Student: How does a binder grip a greasy helical surface bordered by polar and charged groups? That is the problem at this site on a bacterial DUF218 domain-containing protein, here paired with a 70-residue minibinder.

The target sequence is: MVSRLERLWRIPDRPPSEPDCFVIPSYALVSRTQPTAPTRAQIDLAIAWWRRFPSSVIIMSTGDNQHLGLPNSRVMVEYARANGVPDENLIEEDRSLTTYQNLLYSRRIVDQRRLQQPTLVTLDLYTRRAVATAHRMGWNDVCWLSVYSPGQPACGYKWLQTHSRGTILCYEVLAMALGKVLAWN

The starting binder is: NEEEYLDIVYAFVRFFLRRDLKAKGSDLTEEKIEEFVDELKEKVEKKKDSFIDPDEFLDELDEEIFKLLE

This is the structural model for those sequences.
């Protein structure tokens, strides 16, 4: 059940009409072989949309931000491949370490490949920050889809970010608030 | 203003951590929560207007919360 605070923090979807690209920033990994439940939920939603638009591509975004010796994107691609997505529909963006870089590097791929309707696919509590980040860099024509997931603790230091709906919300509020205080934007 | 904004942020952090305090089997105590909030305040003051990516800032903070749960 979605709490009142979670409803206030979520933003409405902006779904695509003719999606040709889905961009998935990782919401961390459990291990070198397993994405967290939030990351899997994001990928599962993108796959459901890809089945309706099978010429589309899915960009798995995030490098090695957990010090596991491989990028998140690799684990995400293997998950999608195991769920029936052909290699030609999967793209790794394996250098980003932050949400800003997720979007910056994915936008470069979108532009290079002349993709027309990129769609962010993000955990519902994360979508506000992801979209705000895209808008701050001038990426204003992106669509987005949110997905619900319970938390699941990531490997390493990402406890607050992944542990539960409550800690995820705390992390996301902090990240948005600190963007202003740290003068990041 | 910025001070009121940060007070609200710290109140949210206390609120969420206190929720876990009430969870069965929680390792959190009121003392640990205040230690965490004090550390957060110190880090924010040091890094104010530093242009650091919030994700980088929060990775360090998340590591410290992990230590509090030990």
């Amino acid at each position: 059940m979605v709490s009142r605070l979670e409803r206030l923090w979520r933003i409405p979807d902006r779904p695509p009409s003719e999606p040709d690209c889905f961009v998935i920033p990782s919401y961390a990994l459990v291990s070198r072989t397993q994405p967290t439940a939030p990351t899997r939920a994001q990928i599962d939603l993108a796959i459901a949309w890809w089945r309706r638009f099978p010429s589309s591509v899915i960009i798995m975004s995030t490098g090695d931000n957990q010090h596991l010796g491989l990028p998140n994107s690799r684990v995400m691609v293997e998950y999608a491949r195991a769920n029936g997505v052909p290699d030609e529909n999967l793209i790794e963006e394996d250098r980003s370490l932050t949400t800003y870089q997720n979007l910056l590097y994915s936008r470069r791929i979108v532009d290079q490949r002349r993709l027309q309707q990129p769609t962010l696919v993000t955990l519902d509590l994360y979508t506000r920050r992801a979209v705000a980040t895209a808008h701050r860099m001038g990426w204003n024509d992106v669509c987005w889809l949110s997905v619900y997931s319970p938390g699941q603790p990531a490997c390493g230091y990402k406890w607050l970010q992944t542990h539960s709906r409550g800690t995820i919300l705390c992390y996301e509020v902090l990240a948005m608030a600190l963007g202003k205080v740290l003068a990041w934007n | 203003n910025e001070e009121e904004y940060l007070d609200i942020v710290y109140a949210f952090v206390r609120f969420f951590l206190r929720r876990d305090l009430k969870a069965k089997g929680s390792d959190l105590t009121e003392e640990k929560i205040e230690e965490f909030v004090d550390e957060l305040k110190e880090k924010v003051e040091k890094k104010k207007d530093s242009f650091i990516d919030p994700d980088e800032f929060l990775d360090e903070l998340d590591e410290e919360i992990f230590k509090l749960l030990e």

Tutor: It has to cover nonpolar side chains while leaving polar groups with partners or water. The binder's first and third helices lie against the target stretch from Cys170 to Trp184, and binder Asp55 forms a salt bridge with target Arg129. Every structure and outcome here is a computed prediction, untested by experiment.

Student: The starting design is our baseline. Binder Asp49, in a loop, shares a backbone hydrogen bond with target Val181. Does the D49E candidate retain less affinity?

Tutor: Yes, it is predicted to retain less. Glu49 has no lasting contact, and the backbone bond between binder Phe51 and target Leu182 also goes. The shorter aspartate may better support the loop's shape, and it stays.

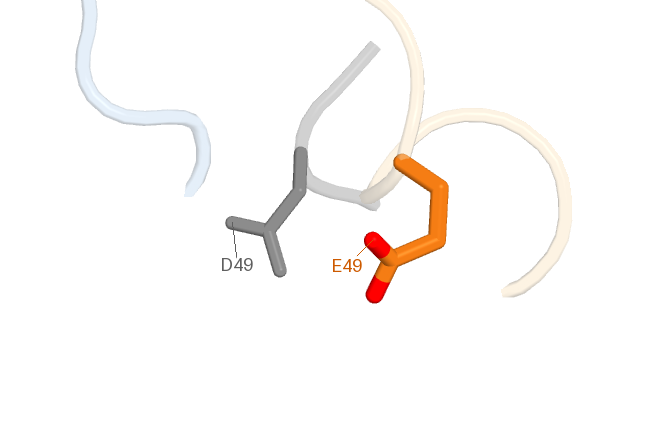
D49E, with the old binder overlaid on the new pose, the old side chain gray and the new orange; target residues, blue elsewhere, are too distant to draw. The close-ups each come from a single predicted structure, whose polar contacts are dashed; the discussion ignores those that don't recur across predictions.

Student: Binder Asp62, in the third helix, touches target Lys158, Trp159 and Leu160 and hydrogen-bonds to the backbone from Trp159 to Gln161. What happens to binding with D62L?

Tutor: Predicted binding increases greatly, and this becomes the baseline. Leu62 nestles against target Tyr157, Leu160 and Tyr171. Burying a carboxylate probably costs more than those hydrogen bonds repay, whereas leucine suits these largely nonpolar neighbours.

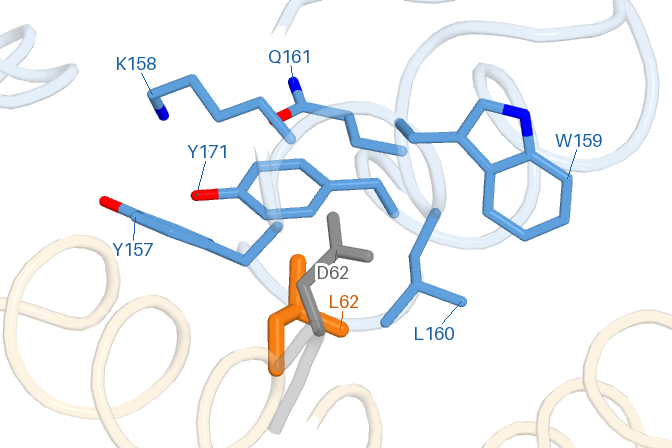
D62L among target Tyr157, Leu160 and Tyr171.

Student: In the same helix, binder Asp59 touches target Tyr157 and forms a salt bridge with Lys158. Is D59N better, worse or equivalent?

Tutor: A better binder, by prediction, so it is carried forward. Asn59 keeps the tyrosine contact without the salt bridge, and binder Ala23 now reaches target Trp159. A neutral amide may be cheaper to bury partly than a charge.

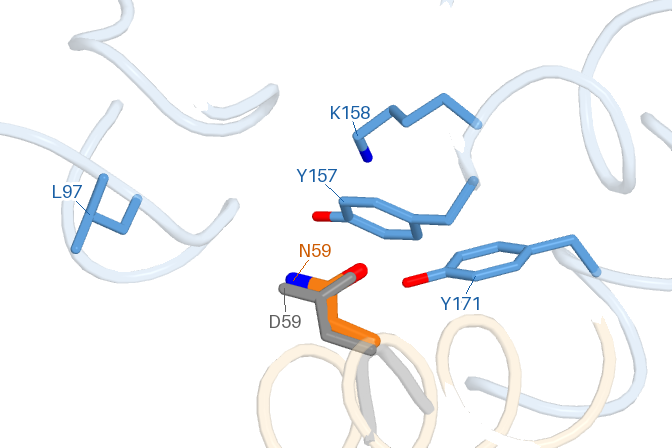
D59N with target Leu97, Tyr157, Lys158 and Tyr171.

Student: In the first helix, binder Val9 rests on target Ala177 and Leu178, and binder Phe12 on target Cys170, Val173 and Leu174. Does V9A with F12I favour or disfavour binding?

Tutor: It strongly disfavours modelled binding. Ala9 only grazes target Leu174, and Ile12 keeps just target Cys170 and Val173. Smaller side chains probably leave this nonpolar face poorly covered, though the two effects cannot be separated.

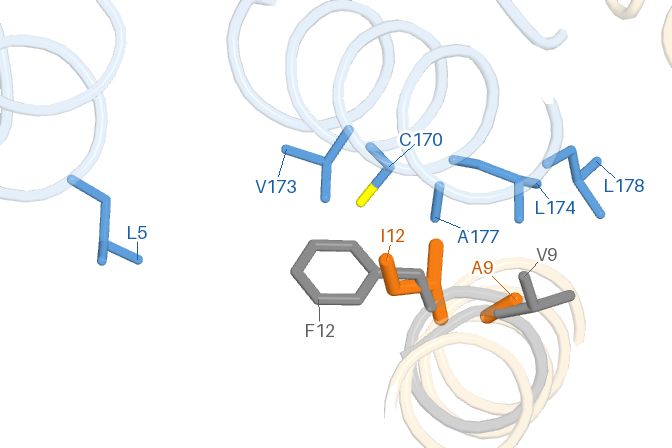
V9A and F12I facing target Cys170, Val173, Leu174, Ala177 and Leu178.

Student: Binder Glu4, early in the first helix, has no stable target contact. Does E4K bind less well than the baseline?

Tutor: Yes, less well in the prediction. Lys4 makes no stable contact either. Elsewhere, binder Asn59 gains a hydrogen bond to target Lys158, and binder Ile52 leaves target Leu182. The contacts offer no clear explanation.

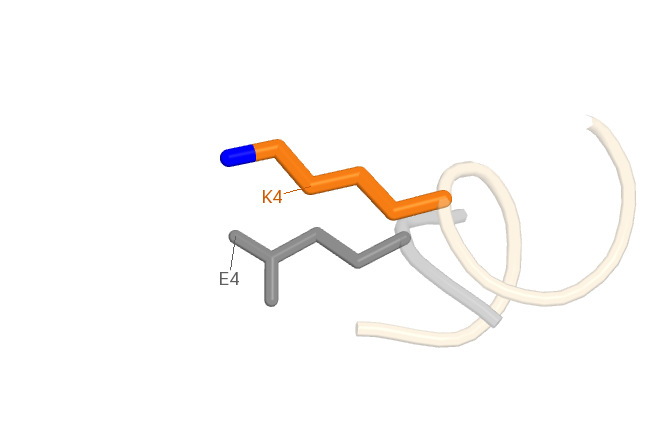
E4K, with no target residue near enough to draw.

Student: Binder Glu56, in the third helix, only brushes target Thr98. Does E56D weaken or strengthen binding?

Tutor: It weakens predicted binding. Asp56 brushes the same threonine, so local contacts do not explain it. Farther away, binder Phe16 trades target Gln161 for Leu174, and binder Ala23 loses target Trp159. Aspartate's lower helix propensity might contribute.

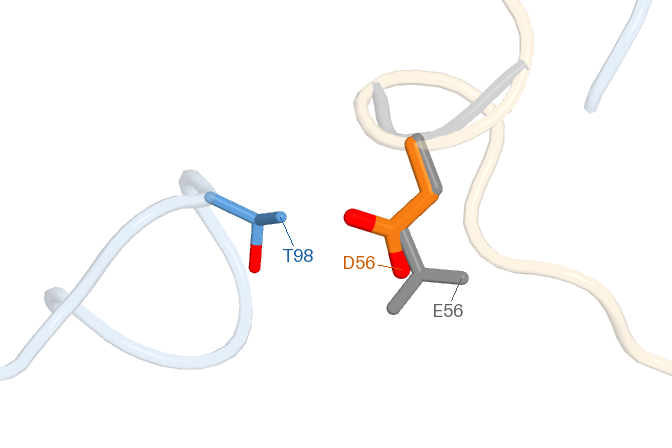
E56D beside target Thr98.

Student: Binder Tyr5, in the first helix, lies against target Ala177 and Lys180. Does Y5V retain less affinity?

Tutor: Yes, far less is expected. Val5 touches target Ala177 and Val181 but misses Lys180, and binder Val9, Val13 and Phe16 each lose some contact. The long aromatic side chain may help seat the whole helix.

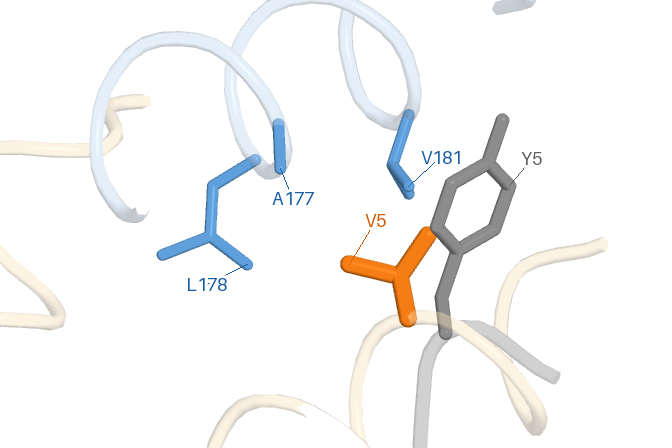
Y5V near target Ala177, Leu178 and Val181, with the old binder overlaid on the new pose.

Student: Binder Ile8, in the first helix, touches target Ala177. Binder Phe66, in the third, meets target Gly156, Tyr157 and Leu160. What happens with I8M and F66N together?

Tutor: Computed binding decreases sharply. Met8 hardly reaches target Ala177, while Asn66 touches target Tyr157 and hydrogen-bonds to Trp159. Binder Val9, Val13 and Phe15 also lose contacts, suggesting a loosened first helix, but this candidate isolates neither substitution.

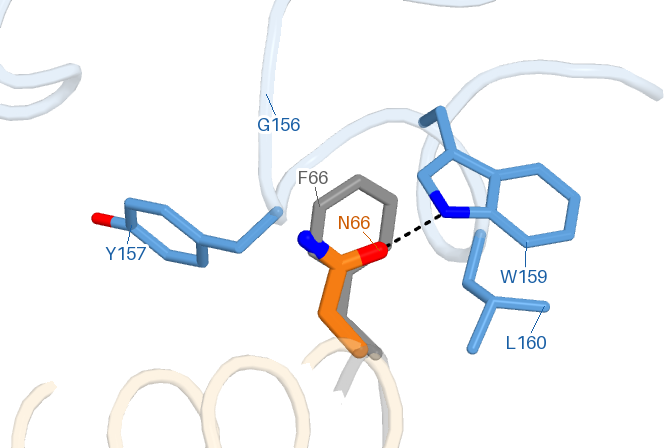
F66N, from the I8M and F66N candidate, with target Gly156, Tyr157, Trp159 and Leu160.

Student: In the first helix, binder Phe16 touches target Leu160, Gln161, Thr167 and Cys170. Binder Asp20 touches target Trp159 and Leu160 and hydrogen-bonds to His163. Does F16N with D20F favour binding or disfavour it?

Tutor: It heavily disfavours predicted binding. Asn16 keeps only target Cys170. Phe20 spreads over target Trp159, Leu160, His163 and Thr167, without the hydrogen bond. The new ring apparently cannot make up for what the pair removes.

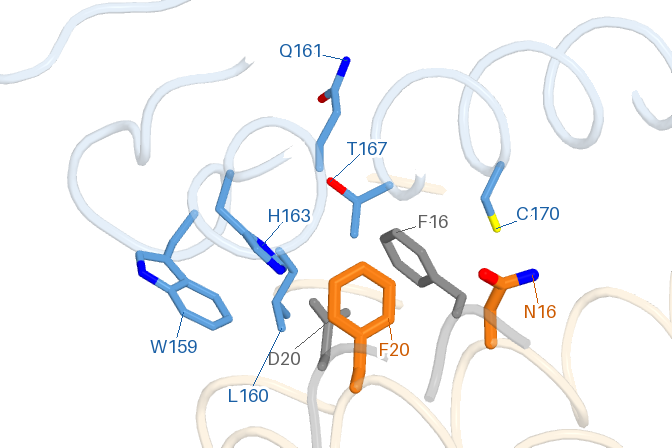
F16N and D20F with target Trp159, Leu160, His163, Thr167 and Cys170.

Student: Binder Phe15, in the first helix, touches target Cys170, and binder Phe66 still meets target Gly156, Tyr157 and Leu160. Does F15I with F66N bind less well?

Tutor: No, it is predicted to bind better, and both substitutions join the baseline. Ile15 keeps target Cys170, and Asn66 again touches target Tyr157 and bonds to Trp159. Binder Arg19 gains target Gly166, and binder Asn59 hydrogen-bonds to target Lys158. Since F66N also appears in a much poorer candidate, its partner substitution seems to matter, and its own contribution is unknown.

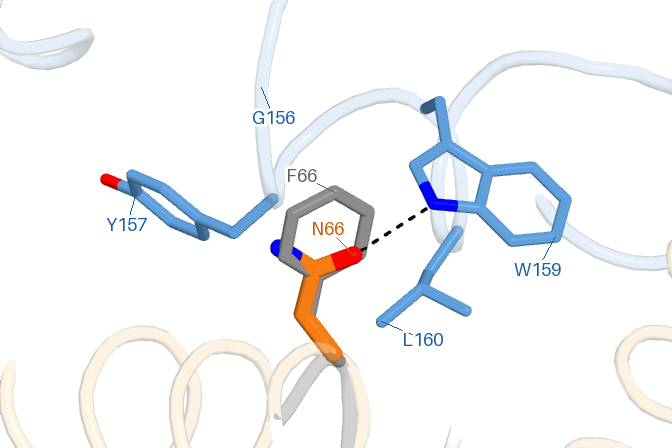
F66N, from the F15I and F66N candidate, with target Gly156, Tyr157, Trp159 and Leu160.

Student: Binder Phe12 now touches target Leu5, Cys170, Val173 and Leu174. Binder Leu58, in the third helix, sits among target Tyr171, Leu174, Ala175 and Leu178. Is F12M with L58F better, worse or equivalent?

Tutor: A far worse binder, as modelled. No reliable bound arrangement emerges, so new contacts cannot be described. Phenylalanine may crowd the leucine's niche, or methionine may poorly replace the broad ring.

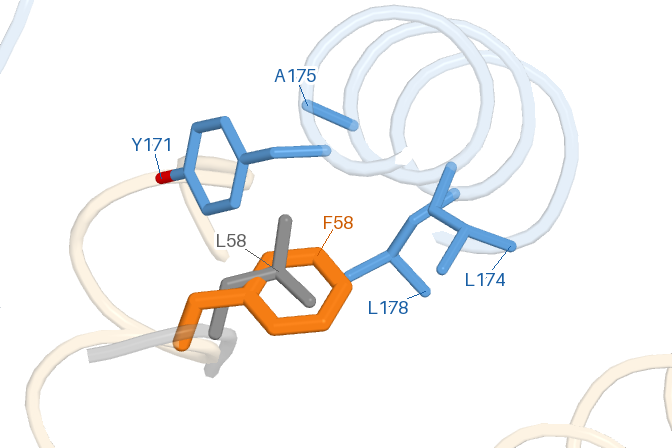
L58F with target Tyr171, Leu174, Ala175 and Leu178.

Student: Binder Ala23, in the first helix, now just skims target Trp159 and His163, as binder Glu56 does target Thr98. Does A23I with E56D weaken or strengthen binding?

Tutor: It greatly weakens computed binding. Ile23 settles against both target rings, while Asp56 still skims the threonine. Binder Phe12, Phe16 and Arg19 lose target Leu5, Gln161 and Gly166 respectively, although other contacts form. Added bulk may shift the helix, but E56D is unfavourable alone on an earlier baseline and may share the blame.

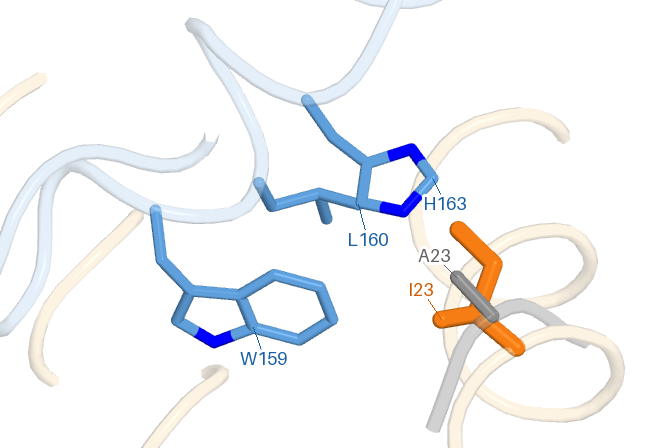
A23I, from the A23I and E56D candidate, with target Trp159, Leu160 and His163.

Student: Binder Glu39, in the second helix, has no persistent target contact. Binder Glu63, in the third, hydrogen-bonds to target His67 and touches Tyr157. Does E39I with E63M retain less affinity?

Tutor: Yes, much less predicted affinity. Ile39 stays out of contact, and Met63 touches both target residues without the hydrogen bond. Contacts along the binder's first helix also rearrange. Losing the polar pairing may matter, as may an effect of Ile39 on the binder's fold.

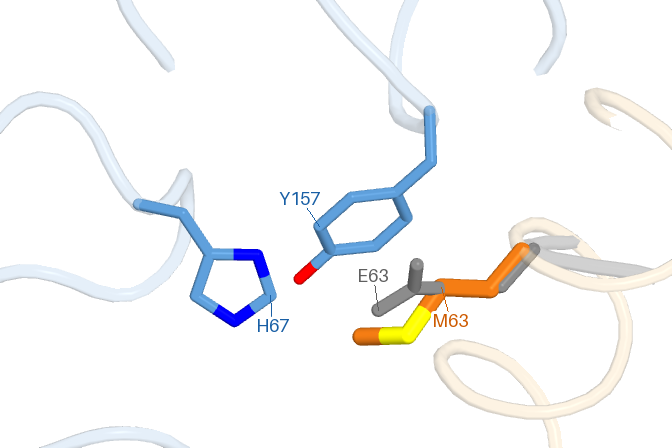
E63M beside target His67 and Tyr157.

Student: Binder Ile52, in the loop before the third helix, leans on target Leu182. What happens to binding with I52K?

Tutor: It is expected to decrease steeply. Lys52 hydrogen-bonds through its backbone to target Asn185 but gives up the leucine, and binder Tyr5, Leu6 and Ile8 lose contacts. A nonpolar side chain here probably helps hold this end of the interface in place.

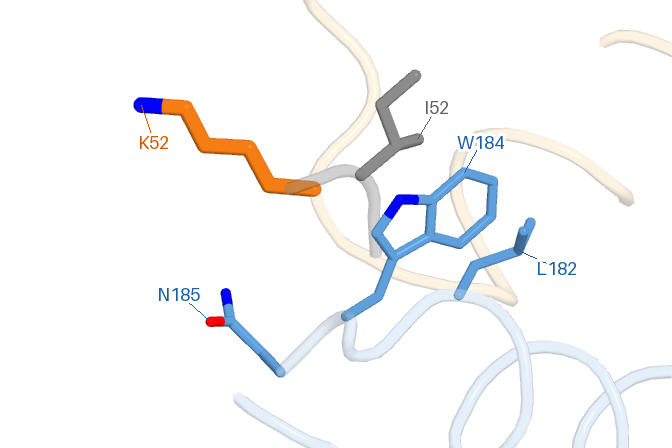
I52K with target Leu182, Trp184 and Asn185.

Student: Binder Glu4 still lacks a stable contact, and binder Ala23 only grazes target Trp159 and His163. Is E4K with A23I better, worse or equivalent?

Tutor: A much worse binder in the prediction. Lys4 finds no partner, and Ile23 again meets both rings. Binder Phe12 and Arg19 lose contacts as before, and binder Asp20 loses its hydrogen bond to target His163. Crowding is again plausible, but A23I never appears alone, and E4K is itself unfavourable on an earlier baseline.

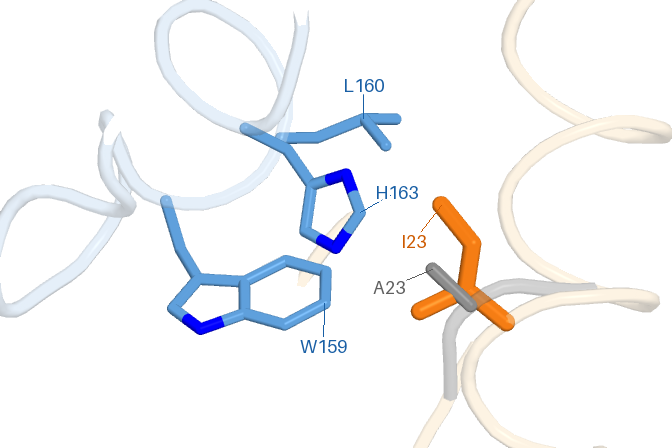
A23I, from the E4K and A23I candidate, with target Trp159, Leu160 and His163.

Student: Which design comes out best overall?

Tutor: The one carrying D62L, D59N, F15I and F66N, which is predicted to bind far better than the start and has a confidently modelled interface.

Its sequence is: NEEEYLDIVYAFVRIFLRRDLKAKGSDLTEEKIEEFVDELKEKVEKKKDSFIDPDEFLNELLEEINKLLE

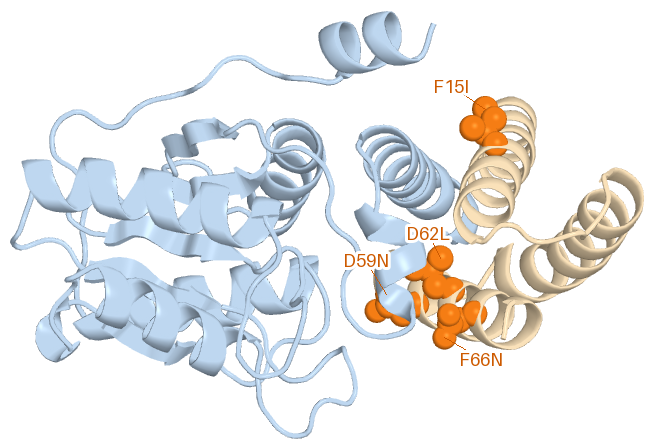
The final complex, with the target pale blue, the binder pale orange and the side chains changed from the start as orange spheres.

Student: So what does this target want from a binder?

Tutor: The predictions favour a closely fitted nonpolar core. Binder Val9, Phe12, Phe16 and Leu58 cover the target helix from Thr167 to Leu178, with aromatic Tyr5 and nonpolar Ile52 of the binder securing one end. The clearest single gain comes from leucine at binder position 62, against target Tyr157, Leu160 and Tyr171.

Around that core, they favour neutral asparagine over aspartate at binder position 59. The best design also hydrogen-bonds binder Asp20, Glu63 and Asn66 to target His163, His67 and Trp159 respectively, though none of those binder positions is varied alone. Binder Asp53 and Asp55, never varied, engage the target's Thr98, Thr99 and Arg129 patch.

The predictions discourage shrinking binder Tyr5, putting lysine at binder positions 4 or 52, and even swapping one acid for the other at 49 or 56. Paired substitutions suggest, less certainly, avoiding smaller side chains at binder positions 9, 12 and 16 and bulkier ones at 23 and 58.